Client: The target is a DUF7660 domain-containing protein from Nonomuraea glycinis.

Target sequence: MDLVTDTERIVTREDLANFVAALAAAADSPEVDEWENNNLPRFLDGLSGWLYGMRGYFVNQGLNEPEQPSWKLVGEMLAAATLYE

Starting antibody Fv, with each chain numbered sequentially: VH: EVKLVESGGGLGQPGGSLRLSCATSGFKFSTANMNWARQPPGKALEWLGFIFQYGPIKTTEYSASVKGRFTISRDNSQGILYLQMNTLRAEDSATYYCARKKQRALLYWGQGTSVTVSS VL: DVLMTQTPLSLPVSLGDQASISCRFSQSVPEVVLKRVLEWYLQKSGQSPKLLIYKASNRASGVPDRFSGSGSGTDFTLKISRVEAEDLGVYYCFQSLYDTSTFGGGTKLEIK

Consultant: All the structures and binding outcomes here are predicted, not measured.

Client: Heavy Gln103, in CDR-H3, rests against target Arg42 and hydrogen-bonds through its backbone to target Glu85. What's the verdict on glutamate in its place?

Consultant: Neutral. Predicted binding is about the same, so the starting design remains the running best. Glutamate keeps both contacts but forms no salt bridge with the arginine.

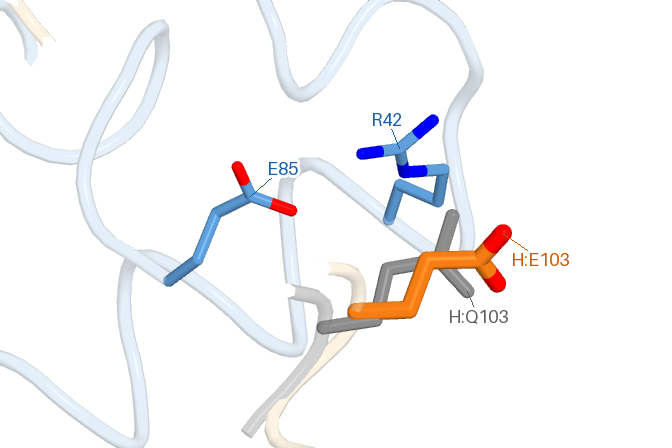
Glutamate in place of heavy Gln103 near target Arg42 and Glu85, with the old side chain gray, the new one orange and target residues blue. Throughout, dashed lines are the polar contacts of just the one model drawn; the text follows the consensus of the predictions, so the two can differ.

Client: Next come tryptophan in place of heavy Tyr54, serine in place of heavy Arg104 and phenylalanine in place of light Val33. The originals touch, respectively, the target's Val4, Ala79 and Leu83; its Glu85 backbone; and its Tyr52. In the model, does this tighten or loosen the complex?

Consultant: It loosens the modelled complex, so the mutant is dropped. All three replacements keep the same partners, leaving the decline unexplained by contacts.

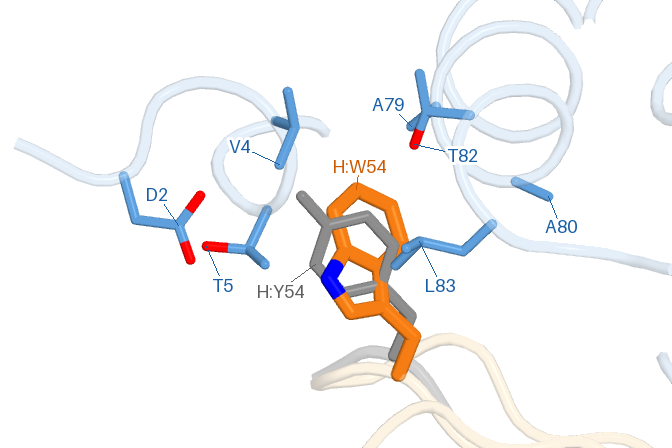
Tryptophan in place of heavy Tyr54, with target Val4, Ala79 and Leu83.

Client: Heavy Lys58, in CDR-H2, only grazes target Tyr57. Does isoleucine in its place weaken binding?

Consultant: No, predicted binding looks unaffected, and lysine stays. The new residue's backbone hydrogen-bonds to target Asn60, with no evident benefit.

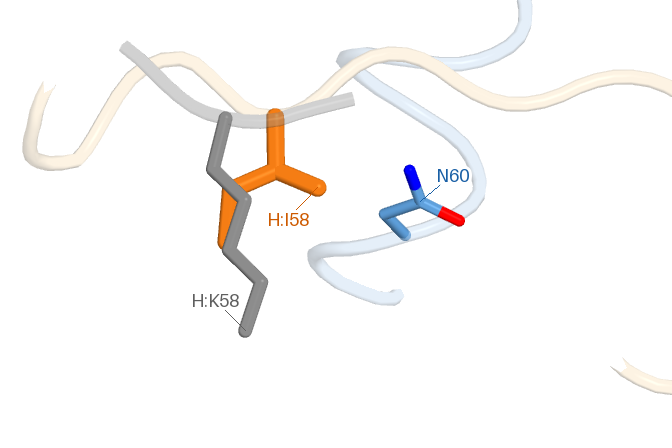
Isoleucine in place of heavy Lys58, beside target Asn60.

Client: Heavy Lys28, in CDR-H1, brushes target Glu34. Does arginine in its place compromise binding relative to the running best?

Consultant: No, it roughly matches it in the prediction and isn't adopted. Arginine makes a salt bridge and a hydrogen bond with that glutamate, but water may compete for such a peripheral pairing.

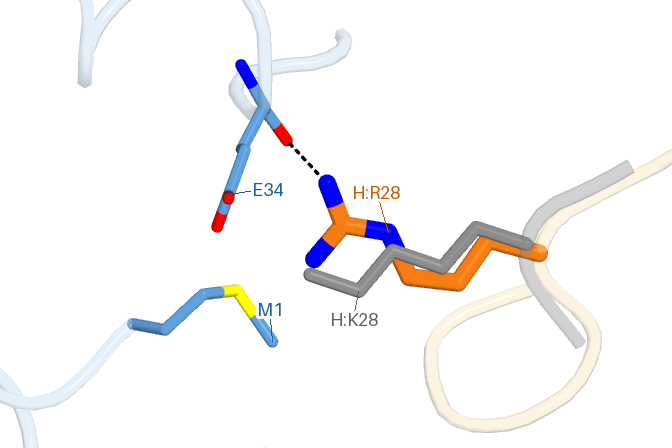
Arginine in place of heavy Lys28, near target Glu34.

Client: Now take threonine in place of heavy Asn33, glutamate again in place of heavy Gln103, and alanine in place of light Ser101. The asparagine skims target Tyr84 and Glu85, the glutamine meets target Arg42 and Glu85, and the serine has no lasting contact. Should I expect a boost?

Consultant: Yes, a boost is predicted, and this becomes the running best. Heavy Thr33 packs against target Glu85, and heavy Phe52 now reaches target Ala80. Heavy Glu103 keeps the old contacts, while light Ala101 stays clear of the target. Threonine's compact branch may fit the site better, though this mutant alone can't assign credit.

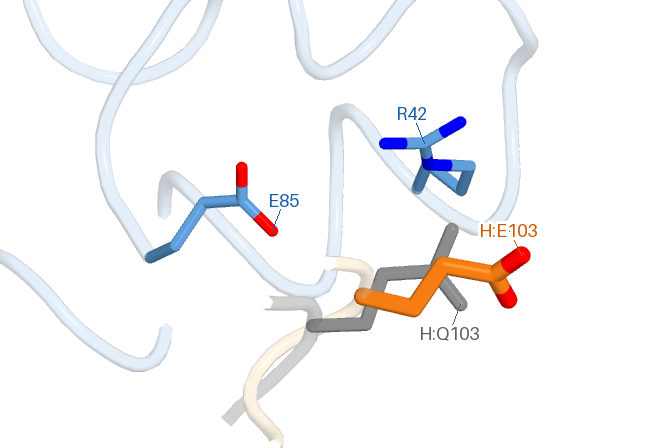
Glutamate in place of heavy Gln103, with target Arg42 and Glu85.

Client: Heavy Thr31 hydrogen-bonds to target Glu36 and touches target Leu83. Heavy Phe52 lies against target Ala80, Leu83 and Tyr84, and light Arg36 pairs with target Asp45. What's the verdict on asparagine, leucine and valine in their respective places?

Consultant: Unfavourable, with much weaker predicted binding, so none is kept. Asparagine bonds to the target's Glu34 backbone instead of its Glu36, leucine retains only target Tyr84, and valine cannot make the salt bridge. Lost hydrophobic packing and lost charge pairing could both contribute.

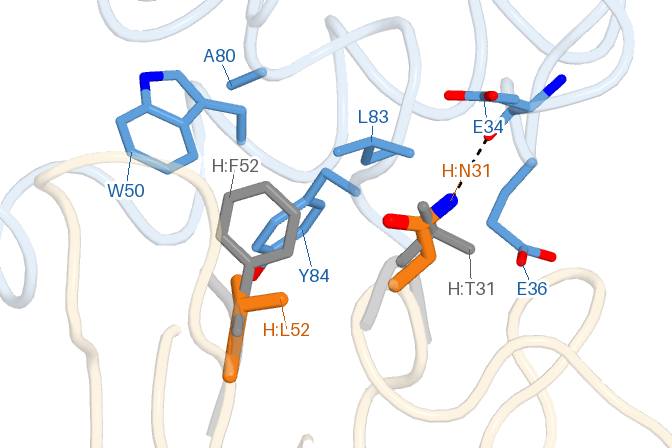
Asparagine in place of heavy Thr31 and leucine in place of heavy Phe52, with target Glu34, Glu36, Ala80, Leu83 and Tyr84.

Client: Within heavy CDR-H2, consider histidine in place of Phe52, leucine in place of Pro56 and serine in place of Lys58. The phenylalanine covers that same target patch, while the other two hardly reach target Tyr57. Does the modelled complex tighten or loosen?

Consultant: It loosens greatly in the model, and the running best stands. Histidine holds only target Tyr84, leucine finds no steady partner, and serine's backbone bonds to target Asn60. A smaller, more polar ring probably suits the hydrophobic patch poorly, although the mutations aren't separated.

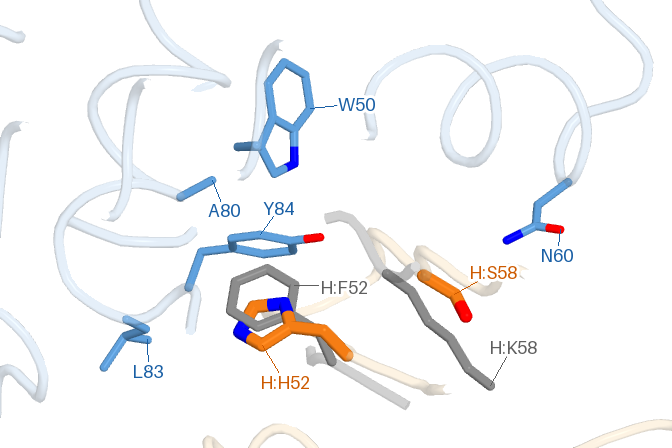
Histidine in place of heavy Phe52 and serine in place of heavy Lys58, with target Asn60, Ala80, Leu83 and Tyr84.

Client: Does tyrosine in place of heavy Lys58, with its faint touch on target Tyr57, weaken binding?

Consultant: No, computed binding is essentially unchanged, and lysine stays again. Tyrosine leans on target Asn60, but extra bulk here seems to add little.

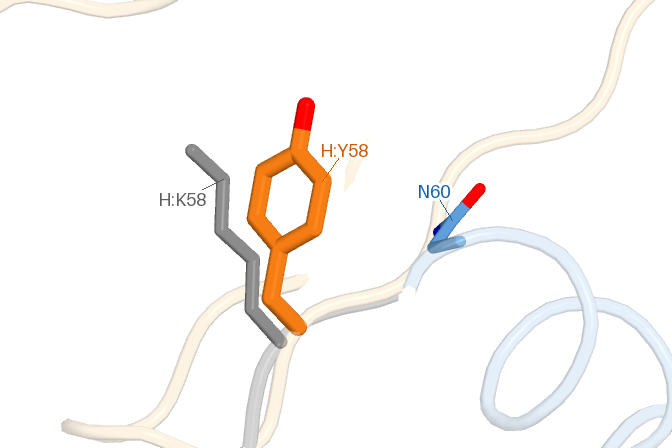
Tyrosine in place of heavy Lys58, beside target Asn60.

Client: Another mutant has proline in place of that heavy Lys58, alanine in place of heavy Arg104 and threonine in place of light Val32. The arginine hydrogen-bonds to the target backbone at Asp45 and Glu85, and the valine has no stable contact. Does this compromise binding?

Consultant: No, it's a predicted improvement and the new running best. Proline's backbone bonds to target Asn60, alanine keeps a backbone bond to target Glu85, and threonine makes no steady contact. Heavy Tyr54 trades target Leu83 for target Thr7 and Glu76. Isoleucine made the same Asn60 bond without a gain, so loop stiffening by proline, or removing positive charge near target Arg42, seems a likelier cause. Neither is tested alone.

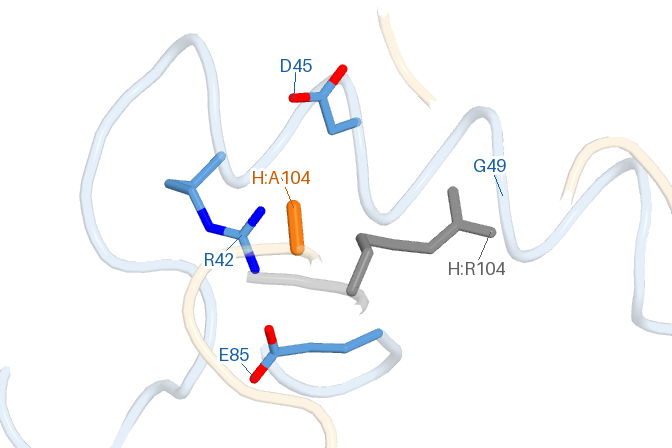
Alanine in place of heavy Arg104, with target Arg42, Asp45 and Glu85.

Client: Light Val33, in CDR-L1, sits against target Tyr52. Should I expect proline in its place to boost binding?

Consultant: Yes, the prediction improves, and this mutant takes over as the running best. Proline keeps that contact, light Leu97 also packs on the tyrosine, and heavy Glu103 gains a salt bridge with target Arg42. Proline rings stack well on aromatics, and its rigidity may steady the loop.

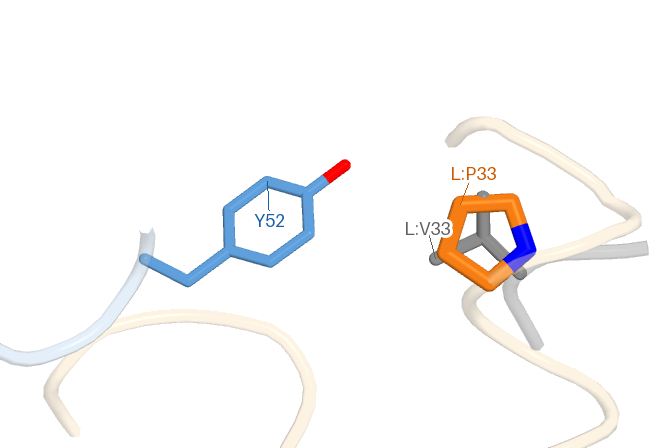
Proline in place of light Val33, against target Tyr52.

Client: Heavy Tyr54 now hydrogen-bonds to target Leu3 and Thr7 and touches target Val4, Glu76 and Ala79. Heavy Thr59 contacts target Trp50, Gly56 and Tyr57, and light Arg36 still pairs with target Asp45. What's the verdict on leucine, serine and leucine in their respective places?

Consultant: Unfavourable: predicted binding is weaker, and the mutant is set aside. Heavy Leu54 loses both hydrogen bonds, heavy Ser59 loses target Gly56 but bonds to the target's Tyr57 backbone, and light Leu36 gives up the salt bridge. Both mutants lacking that bridge decline, which suggests it matters without proving it.

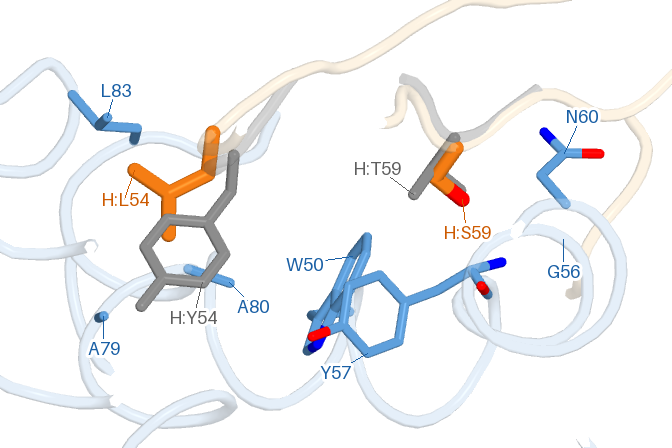
Leucine in place of heavy Tyr54 and serine in place of heavy Thr59, with target Trp50, Gly56, Tyr57 and Ala79.

Client: Heavy Thr33 packs against target Glu85 and hydrogen-bonds to its backbone. Does restoring asparagine in its place tighten or loosen the complex?

Consultant: It loosens the predicted complex, so threonine stays. Asparagine scarcely meets target Tyr84 and Glu85, heavy Phe52 loses target Ala80, and heavy Glu103 loses its salt bridge. This single mutation shows that threonine contributes, probably by offering a hydroxyl and a methyl at the right reach.

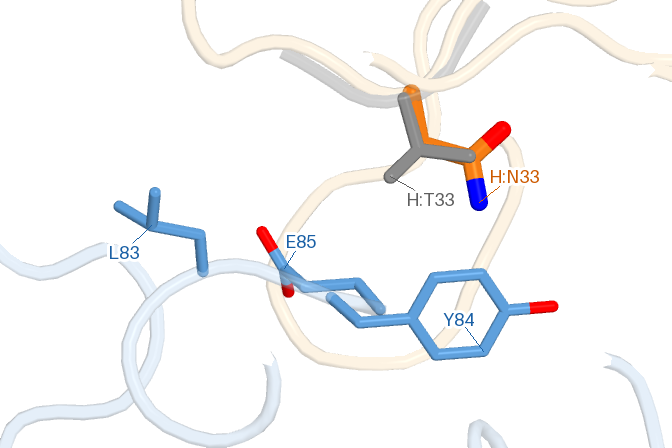
Asparagine in place of heavy Thr33, with target Leu83, Tyr84 and Glu85.

Client: Heavy Glu103 has that salt bridge with target Arg42, plus a backbone bond to target Glu85. Does putting glutamine back in its place weaken binding?

Consultant: No, modelled binding looks unaffected, and glutamate is retained. The bridge goes while the backbone bond survives. The charge therefore seems dispensable, and losing this bridge is unlikely to explain the previous decline.

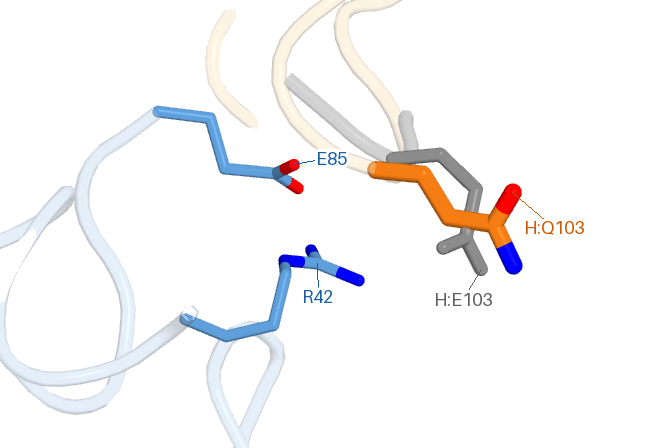
Glutamine in place of heavy Glu103, with target Arg42 and Glu85.

Client: Does histidine in place of heavy Tyr54, which touches target Leu3, Val4, Thr7, Glu76 and Ala79, compromise binding relative to the running best?

Consultant: No, it's predicted to match it, and tyrosine stays. Histidine settles against target Ala79 and Ala80 without either hydrogen bond, so those bonds appear optional.

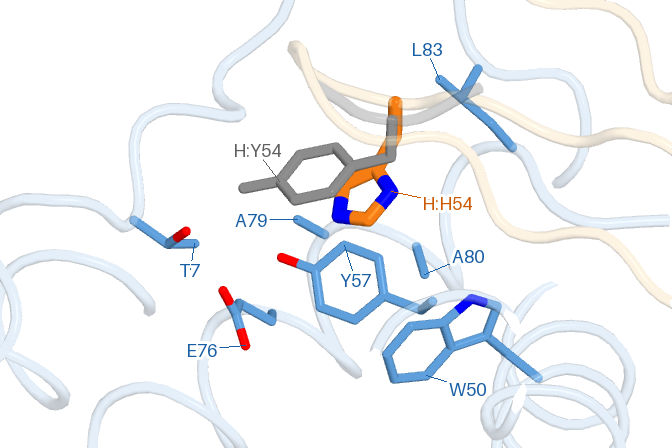
Histidine in place of heavy Tyr54, with target Thr7, Glu76, Ala79 and Ala80.

Client: Take histidine in place of heavy Thr33, isoleucine in place of heavy Phe52 and asparagine in place of light Asp99. Threonine holds target Glu85; phenylalanine spans target Trp50, Ala80, Leu83 and Tyr84; and aspartate touches target Gly53 and pairs with target Arg55. Should I expect a boost?

Consultant: No, expect a steep decline in the model, so these are discarded. The binder shifts on the target. Histidine hardly reaches target Glu85, isoleucine keeps only target Leu83, and asparagine swaps the salt bridge for a hydrogen bond to target Tyr84. Several anchors are probably disrupted at once.

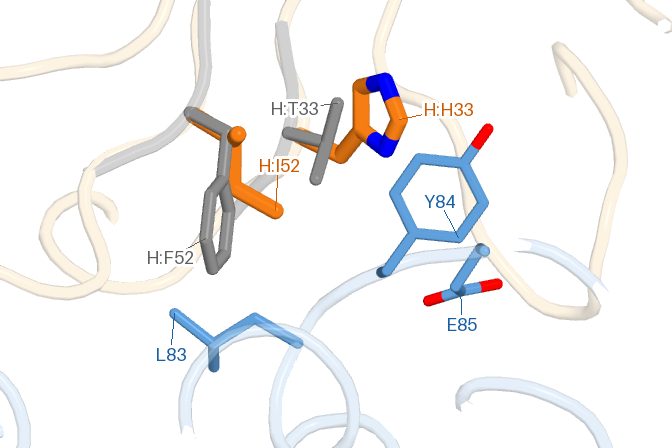
Isoleucine in place of heavy Phe52 and histidine in place of heavy Thr33, with target Leu83, Tyr84 and Glu85 and the old binder laid onto the new pose.

Client: On the heavy chain, what's the verdict on aspartate in place of Thr33, arginine in place of Tyr54 and glutamine in place of Pro58? The originals engage target Glu85, the target patch around Val4 and Ala79, and target Asn60, respectively.

Consultant: Unfavourable, with far weaker predicted binding, leaving the running best intact. Aspartate makes little contact with target Glu85, plausibly because like charges repel. Arginine finds hydrogen bonds to target Ala79 and Thr82, while glutamine loses the bond to target Asn60. The blame can't be apportioned.

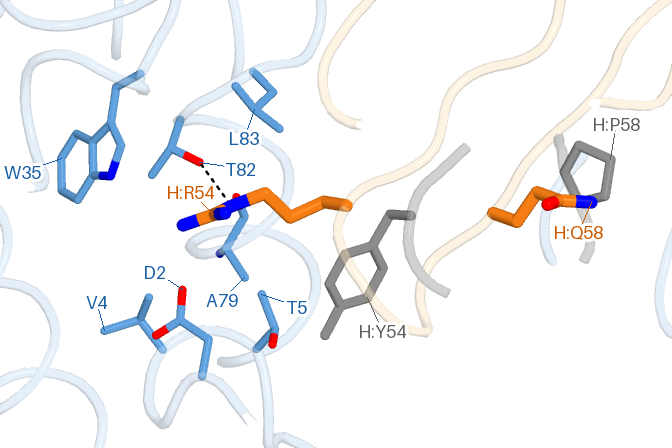
Arginine in place of heavy Tyr54 and glutamine in place of heavy Pro58, with target Val4, Thr5, Ala79, Thr82 and Leu83.

Client: Which design is best overall?

Consultant: The one carrying heavy Thr33, Pro58, Glu103 and Ala104 with light Thr32, Pro33 and Ala101. It is predicted to bind far better than the start, with a confidently modelled interface.

Its sequence: VH: EVKLVESGGGLGQPGGSLRLSCATSGFKFSTATMNWARQPPGKALEWLGFIFQYGPIPTTEYSASVKGRFTISRDNSQGILYLQMNTLRAEDSATYYCARKKEAALLYWGQGTSVTVSS VL: DVLMTQTPLSLPVSLGDQASISCRFSQSVPETPLKRVLEWYLQKSGQSPKLLIYKASNRASGVPDRFSGSGSGTDFTLKISRVEAEDLGVYYCFQSLYDTATFGGGTKLEIK

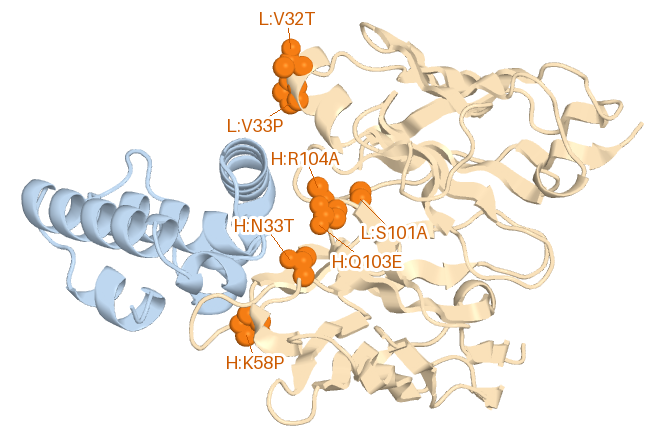
The final complex, with the target pale blue, the binder pale orange and side chains that differ from the start as orange spheres.

Client: What does this target want from a binder?

Consultant: The predictions favor threonine at heavy 33 against target Glu85, and proline at light 33 against target Tyr52, both supported by single mutations. Combined mutations point to phenylalanine at heavy 52 for the target's Trp50, Ala80, Leu83 and Tyr84, arginine at light 36 for target Asp45 and, less firmly, aspartate at light 99 for target Arg55. Heavy Pro58 and Ala104 help as part of a group, touching the target through their backbones.

Heavy 54 accepts tyrosine or histidine, and heavy 103 glutamate or glutamine. The predictions argue against asparagine at heavy 33 and probably histidine or aspartate there, against shrinking heavy Phe52, and against uncharged replacements for light Arg36. Adding a peripheral salt bridge or hydrogen bond alone brings no predicted gain.